The target is a DUF3775 domain-containing protein from Pseudomonadaceae.

Target sequence: MNHIKARIEALRKLVDEIKNAETIFERAALFAGIRGLADNLIDDESLNDFAKEKADNIRYHSAAALGLDFAGDHDAEAHLVWVYGDMDTLESAYD

Starting nanobody, numbered sequentially along the chain: DVQLQASGGGSVQAGGSLRLSCVASQNISIFYLIGWYRQVPGSQRERVALIINGQIMYAGSVEGRFTISRDNAKNSIYLQMNNLKPEDSAVYYCRAVRDDDYWGQGTQVTVSS

This is the structural model for those sequences.
């Protein structure tokens, strides 16, 4: 449980840097970190399905917010907002 | 379902000021993003001034000249635009995002040289 909380806290720190990533290299490096932590959470058998869904959403929306993947009908700022919402929800579930 | 009503646009000479208002049909404190964008015909909509996750962000071209603010009691978002330039001419849209992405109808700002 506390190793899960520590990983959630680490993920939050990376999410908070999304608005500061300017170059394609900065965005790609940041997303690699976000994806790695999110995938690690998704693969953890002790996480419930709700928390895995939030981690998966954070991964998906972070890629779009960073301009690294398909955004659909929404722009990068909308996806960033949804990362913040999913991050808050995930943190509350393990607080 | 959130509705945003933008107003306050108009014509002004360069160096002038305008104050835009946007009234929301719901409490604006619930949104992670509230703010202003603008669009010139033929271009993509661009960020002007946002309050996002509690932080104010300005486009570099308007920093020091424009001020975003809000009044939660009136469910209103404002953009004070000072020292206006012809390149500020655009349709200005307010926006609010939480679970869904909401846009106002826009208000025209025209700055003549």
């Amino acid at each position: 449980m506390n190793h899960i909380k520590a990983r959630i806290e680490a993920l939050r720190k990376l999410v908070d840097e999304i608005k500061n990533a300017e170059t394609i290299f900065e965005r790609a490096a940041l997303f690699a970190g976000i994806r790695g932590l999110a995938d690690n959470l998704i693969d953890d058998e002790s996480l419930n399905d709700f928390a895995k869904e939030k981690a998966d959403n954070i991964r998906y929306h972070s890629a779009a917010a960073l301009g690294l993947d398909f955004a659909g009908d929404h722009d990068a700022e909308a996806h960033l907002v949804w990362v913040y919402g999913d991050m808050d929800t995930l943190e509350s579930a393990y607080d | 379902d959130v509705q945003l009503q933008a107003s306050g646009g108009g014509s002004v000479q360069a160096g002038g000021s305008l104050r835009l208002s946007c009234v929301a049909s719901q409490n604006i404190s619930i949104f992670y993003l509230i703010g202003w964008y603008r669009q010139v015909p033929g271009s993509q909509r661009e960020r002007v001034a946002l309050i996002i996750n509690g932080q104010i962000m300005y486009a570099g071209s308007v920093e020091g000249r424009f001020t975003i603010s809000r009044d939660n009691a009136k469910n209103s978002i404002y953009l004070q635009m000072n020292n206006l330039k012809p390149e500020d001419s655009a349709v200005y849209y307010c926006r609010a995002v939480r679970d869904d992405d909401y846009w106002g109808q826009g208000t025209q700002v025209t700055v003549s040289s």

Every structure and outcome here is computed, reflecting a model's assessment of the interface rather than a measurement.

## Round 1

With L50K/R95S/D100N, predicted affinity falls sharply. In the starting binder, R95 of CDR3 forms a salt bridge with the target's D75, L50 of CDR2 grazes the target's E77, and D100 makes no consistent contact. The variant cannot be placed reliably on the target. Serine is short and uncharged, so losing the bridge is a plausible cause. The starting design remains the incumbent, the best so far.

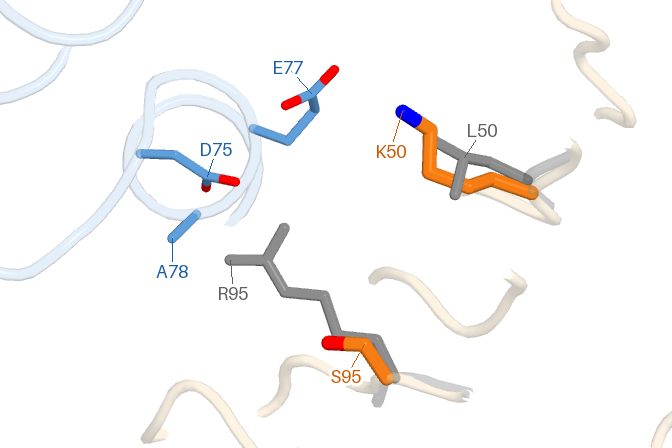
R95S and L50K on the earlier pose near D75, E77 and A78, with old side chains gray, new ones orange and target residues blue. The close-ups each come from a single predicted structure, whose polar contacts are dashed; the description keeps to bonds found in a majority of the models.

## Round 2

Predicted affinity drops steeply for L33F/I52T/D101G. The incumbent's L33, in CDR1, rests against the target's E77 and V81, while its I52, in CDR2, covers L80, V81 and Y84. Binder D101 only brushes target H74 and A78. A bulkier ring at 33 and a smaller, more polar residue at 52 may spoil the fit around this helix, but the model finds no dependable pose to inspect.

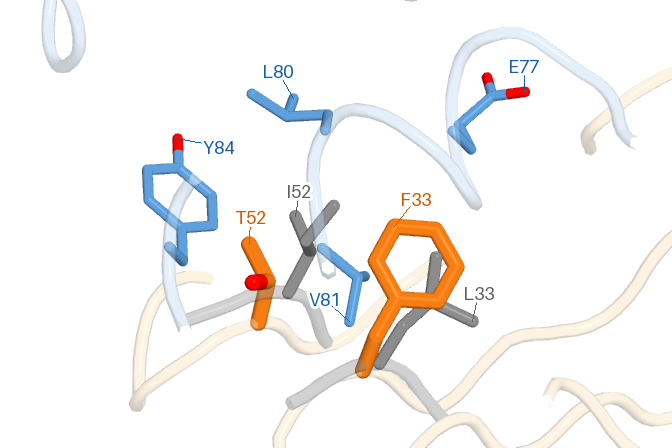
I52T and L33F laid onto the earlier pose, beside target E77, L80, V81 and Y84.

## Round 3

Y32R/N53V/Q55N raises predicted affinity and becomes the incumbent. In CDR1, Y32 lies across the target's V81, Y84 and G85 and hydrogen-bonds to D88. Arginine keeps contact with V81 and Y84 and makes a salt bridge with D88, its long stem suiting the nonpolar surface and its charged tip the acid.

In CDR2, V53 meets target Y84 as asparagine did, now with a nonpolar side chain, and the shorter N55 only skims target K19. Binder I52 trades L80 for E77, and binder D101 gains a hydrogen bond to H74. The salt bridge is an attractive explanation, but the swaps share the credit.

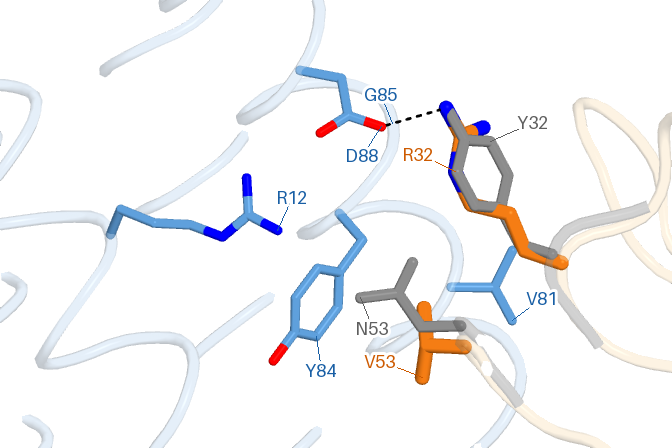
Y32R and N53V with target V81, Y84, G85 and D88.

## Round 4

L33F/I52G/R98Y brings a large fall in predicted affinity. The incumbent's L33 and I52 both lean on target E77 and V81, and its R98, in CDR3, makes a backbone hydrogen bond to target W82. No trustworthy complex emerges. Glycine removes the side chain at 52 altogether, which may leave a gap that phenylalanine at 33 cannot fill.

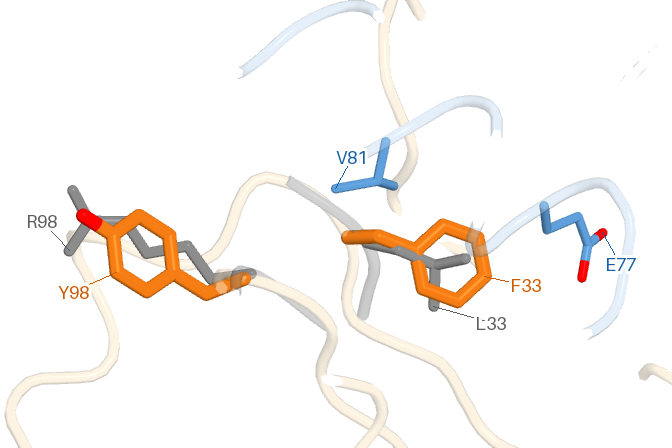
L33F and R98Y shown with target E77 and V81.

## Round 5

For the CDR3 pair R95W/D100M, predicted affinity falls a long way. The model cannot settle on a binding mode. Binder D100 has only a glancing contact with target W82, so suspicion rests mainly on position 95, where tryptophan offers bulk but no positive charge for target D75.

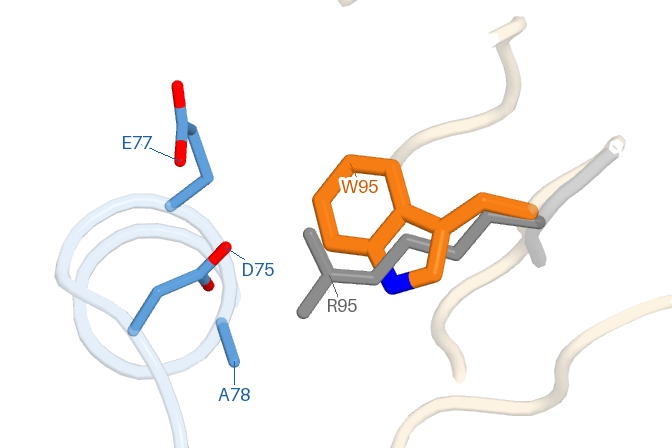
R95W laid onto the earlier pose, near target D75, E77 and A78.

## Round 6

Predicted affinity plunges with R32G/R95D/V97A. These swaps remove the arginines that pair with target D88 and D75, and put a negative charge where it could repel D75. They also trim CDR3's V97, which nestles against target A78, V81 and W82. Any of these could explain why the variant has no credible pose.

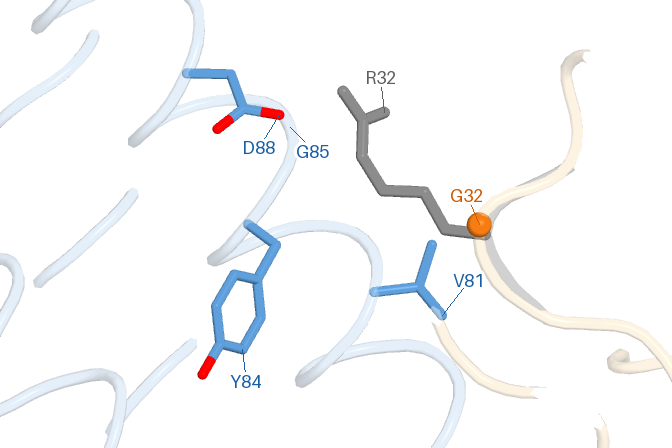
R32G laid onto the earlier pose, beside target V81, Y84, G85 and D88.

## Round 7

R32H/L33G/D101S leaves predicted affinity about level, and the incumbent stays. The binder shifts on the target. H32 lacks the bridge to D88 and only brushes V81 and W82, while G33 has just a trace of contact with V81. S101 gives up the hydrogen bond to target H74 but also removes a negative charge close to target D75.

In the new pose, binder Y37 reaches E77, L50 reaches V81, and I52 exchanges E77 for Y84. Binder V53 loses Y84, and D99 loses its backbone bond to W82. The rearrangement may offset the losses, so a similar outcome need not mean a similar interface.

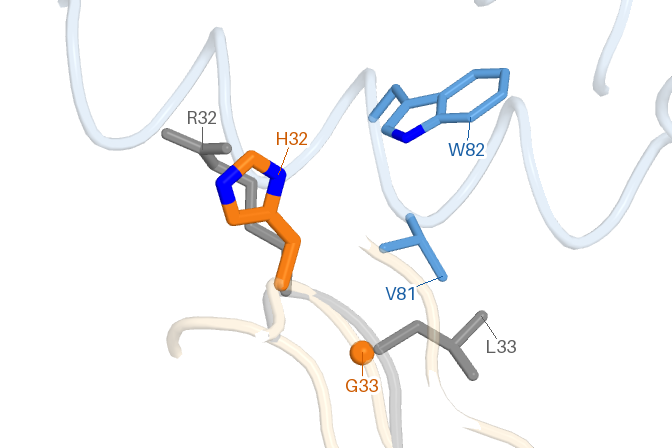
R32H and L33G near target V81 and W82, with the old binder laid onto the new pose.

## Round 8

A steep fall in predicted affinity follows R95K/V97R/D101K, all in CDR3. The binder's position becomes uncertain. Lysine retains the charge at 95 but is shorter than arginine and may pair less well with target D75. R97 brings a long, charged side chain to the largely nonpolar patch of target A78, V81 and W82. K101 might be expected to favor nearby D75, but it does not rescue the combination.

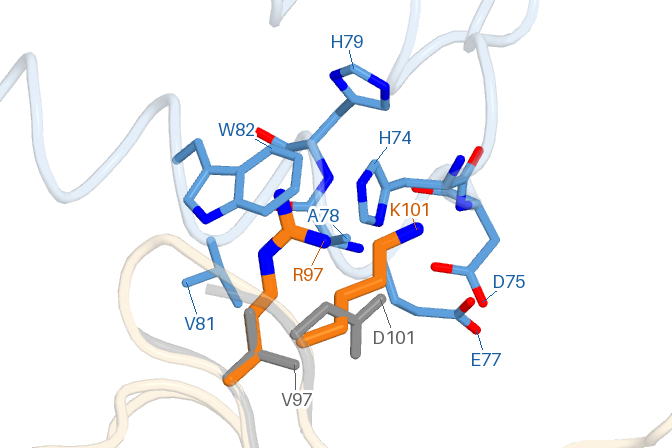
V97R and D101K laid onto the earlier pose, among target H74, D75, A78, V81 and W82.

## Round 9

Predicted affinity falls with R32T/L50F/V53T. Binder T32 still meets target V81 and Y84 but cannot form the salt bridge to D88. F50 sits more fully against target E77 than leucine did, and T53 stays on Y84. Binder I52 moves from E77 and V81 to L80 and Y84, and V97 loses W82. The missing bridge and the altered packing may both contribute, and the round 3 design stands.

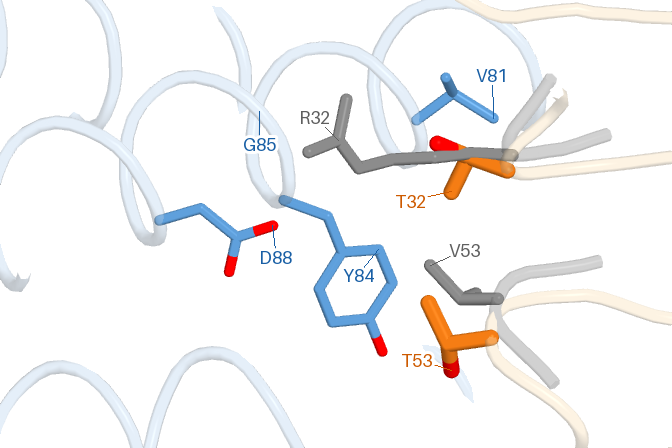
R32T and V53T with target V81, Y84, G85 and D88.

## Round 10

With V97L/R98N/D99E in CDR3, predicted affinity rises, giving a new incumbent. L97 touches the same target residues as valine, A78, V81 and W82, and its extra carbon may fill the space better. N98 and E99 retain the backbone hydrogen bonds to W82, which need no particular side-chain group. Binder D101 loses its hydrogen bond to target H74, so that bond appears dispensable. No swap can be credited alone.

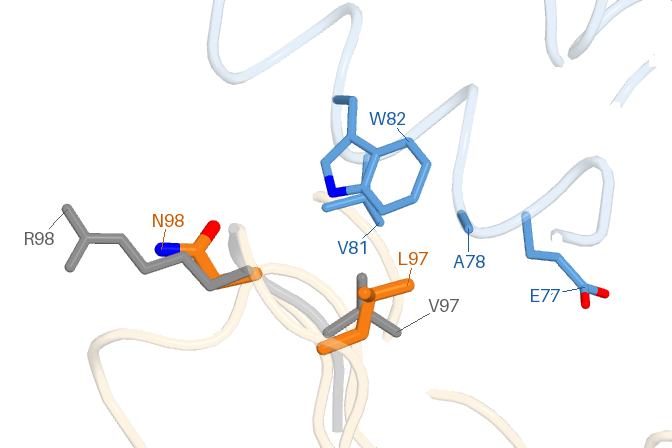
V97L and R98N beside target E77, A78, V81 and W82.

## Round 11

Predicted affinity rises again with I30T/M57E, and both swaps are carried forward. Neither position 30 in CDR1 nor position 57 in CDR2 touches the target consistently, before or after. Both become more polar, which could influence the loops indirectly, but the contacts do not explain the gain.

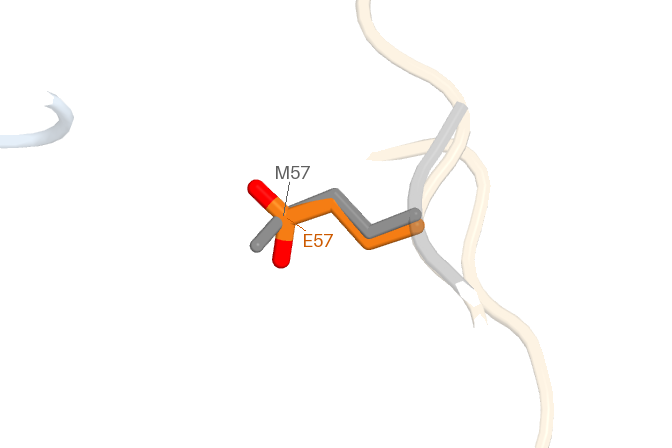
M57E, with no target residue close enough to be drawn.

## Round 12

N98W/E99I lowers predicted affinity sharply. W98 keeps the backbone bond to target W82 and adds contact with V81 and G85. I99, however, loses its bond and merely grazes W82, while binder R32 comes away from target Y84. The hydrophobic pair may distort the seating of CDR3 and its neighbor CDR1, outweighing the added packing.

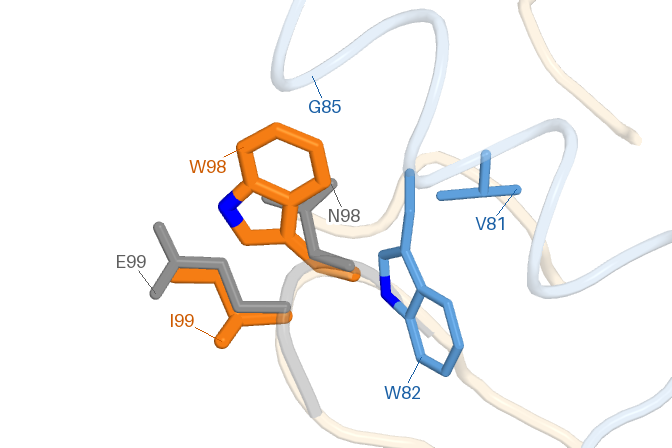
N98W and E99I with target V81, W82 and G85.

## Round 13

Under L50W/R95F/E99H, predicted affinity is far lower. The incumbent's L50 lies against target E77, its R95 pairs with D75, and its E99 bonds through the backbone to W82. With rings at all these positions, no reliable pose is found. Crowding is possible, and phenylalanine cannot replace the charge at 95.

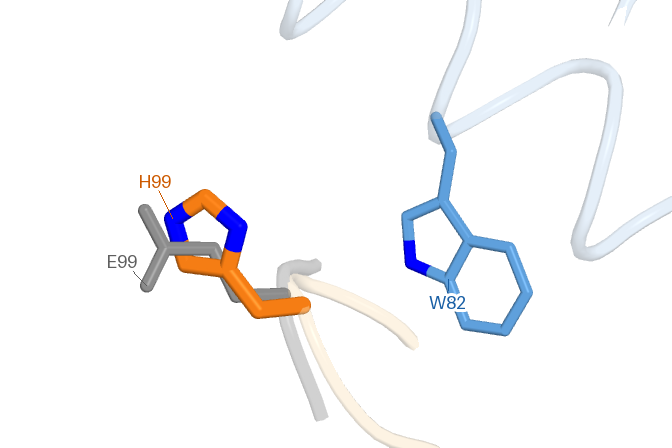
E99H laid onto the earlier pose, beside target W82.

## Round 14

R32N/V53S sends predicted affinity down steeply. The incumbent's R32 stretches over target V81, Y84 and G85 to reach D88, and its V53 also rests on Y84. The replacements are small, polar and uncharged, and the model cannot place the variant with confidence. Weakening CDR1 and CDR2 together around Y84 may be more than the interface can absorb.

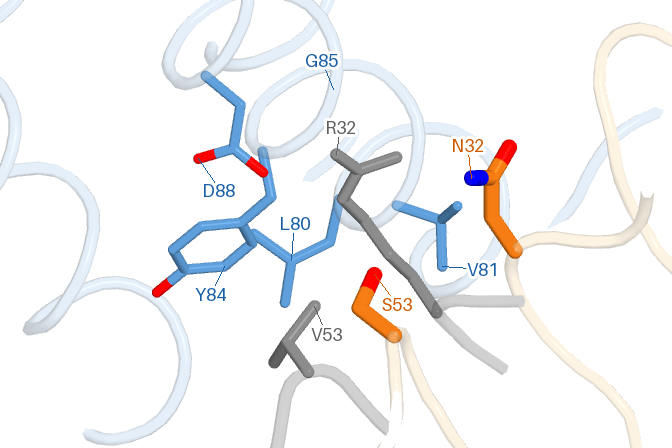
R32N and V53S with target L80, V81, Y84, G85 and D88.

## Round 15

Predicted affinity falls heavily for L33M/I52W/R95N. Methionine is a mild change at 33, but tryptophan at 52 may crowd target E77 and V81, which both binder positions contact in the incumbent. Asparagine at 95 also forfeits the charge pairing with target D75. Without a dependable pose, these explanations remain conjecture.

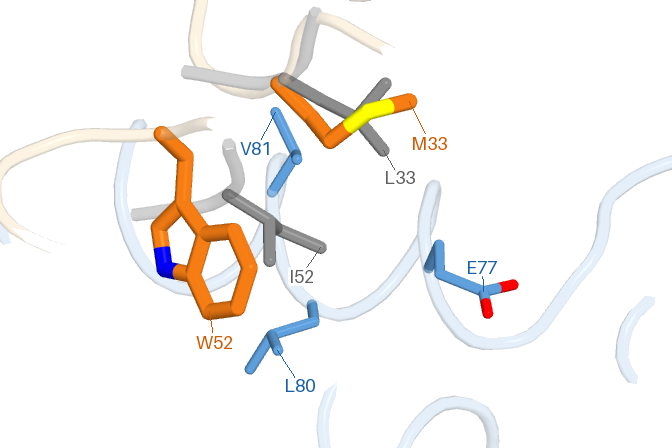
I52W and L33M laid onto the earlier pose, near target E77, L80 and V81.

## Round 16

I52P/R95K/D101S also produces a large drop in predicted affinity. Again the binding mode is unresolved. Binder D101 has no lasting target contact by now, and serine was tolerated there in round 7. Likelier causes are proline, which could bend CDR2 away from target E77 and V81, and lysine, which lacks arginine's broad, hydrogen-bonding tip for D75.

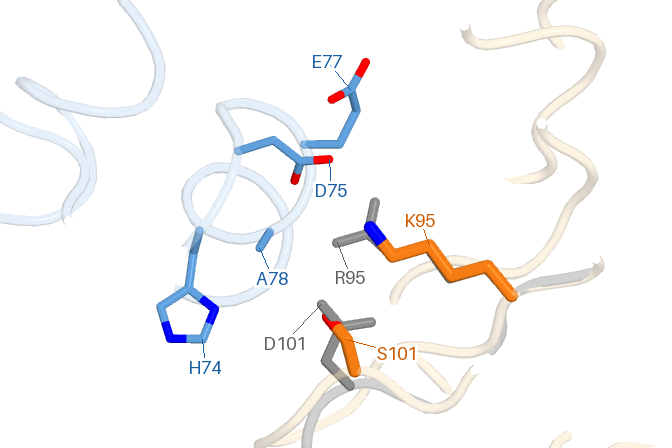
R95K and D101S laid onto the earlier pose, near target H74, D75, E77 and A78.

## Round 17

With R32Y/N55Q/N98T, which restores the starting residues at 32 and 55, predicted affinity falls sharply. Y32 covers target V81, Y84 and G85 and hydrogen-bonds to D88, Q55 stays against target K19, and T98 keeps the backbone bond to W82. The clearest difference is the lost salt bridge to D88. That fits round 3, although such similar contacts do not fully explain so large a fall.

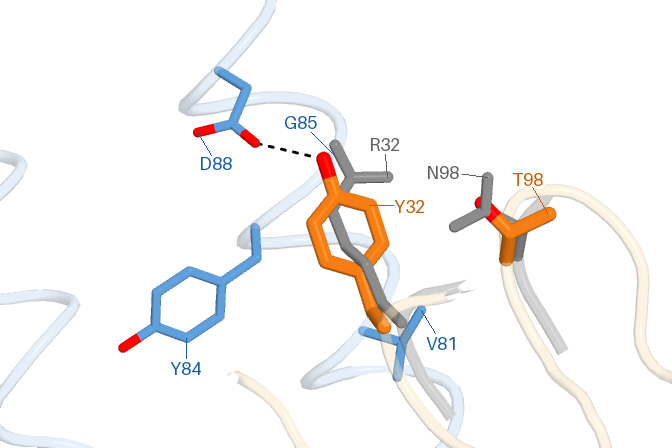
R32Y and N98T with target V81, Y84, G85 and D88.

## Round 18

Predicted affinity drops far below the incumbent's with R32Y/V53S/N55Q. The swaps at 32 and 55 repeat those of round 17, but this time no convincing pose forms. V53S also appears in round 14, with the same loss of pose, hinting that serine is a poor partner for the ring of target Y84.

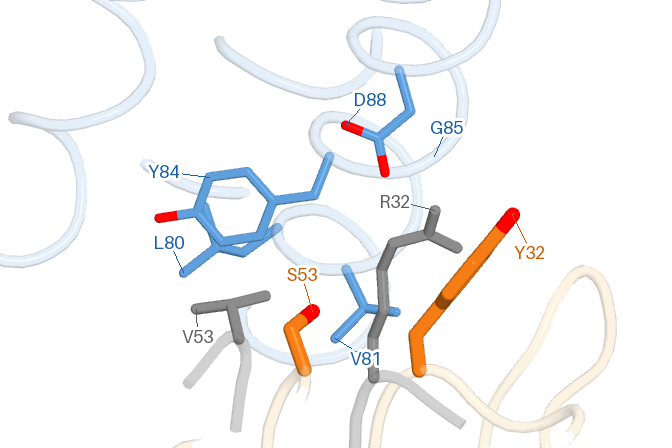
R32Y and V53S beside target L80, V81, Y84, G85 and D88.

## Round 19

I52R/E99V causes a steep decline in predicted affinity. R52 forms a salt bridge with target E77 but gives up isoleucine's packing against E77 and V81. V99 keeps the backbone bond to W82. Binder R32 and V53 both lose target Y84, and binder D101 regains its hydrogen bond to H74 while approaching the like-charged D75. The new bridge apparently cannot make up for the lost packing.

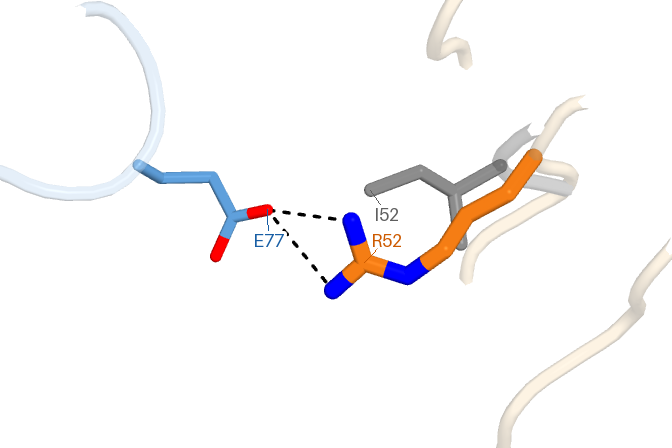
I52R beside target E77, with the old binder laid onto the new pose.

## What the target wants

The best design is the round 11 incumbent, which carries I30T/Y32R/N53V/Q55N/M57E/V97L/R98N/D99E. Its predicted affinity is far above that of the starting design, and its interface is modelled with confidence.

Final sequence: DVQLQASGGGSVQAGGSLRLSCVASQNISTFRLIGWYRQVPGSQRERVALIIVGNIEYAGSVEGRFTISRDNAKNSIYLQMNNLKPEDSAVYYCRALNEDDYWGQGTQVTVSS

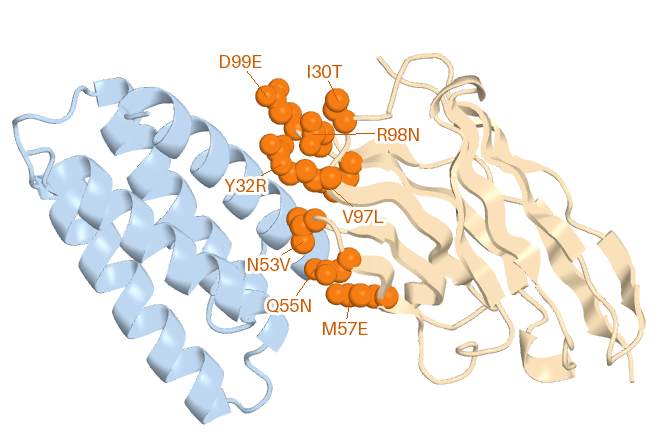
The final complex, with the target pale blue, the binder pale orange and side chains that differ from the start as orange spheres.

The predictions favor a nonpolar grip on the target helix around V81, flanked by binder arginines that reach D75 and D88. R95 has the most consistent support: every variant replacing it, even with lysine, loses a reliable pose, although it is never swapped alone. R32 combines packing with a bridge to D88, and its replacement is tolerated only in the shifted pose of round 7.

Between these charges, medium-sized aliphatic side chains are favored. Binder L33 and I52 cover E77 and V81, L50 meets E77, V53 meets Y84, and L97 covers A78 and V81. At the edge, binder N55 touches target K19. Binder N98 and E99 hold W82 through their backbones, and the best design keeps both positions polar, as it does the non-contacting positions 30 and 57.

The combinations tried argue against replacing I52, putting serine at 53, shrinking or charging position 97, or placing large aromatics at 33, 50 or 98. An added contact, even a salt bridge, is not favored when it costs the existing packing against V81 and Y84.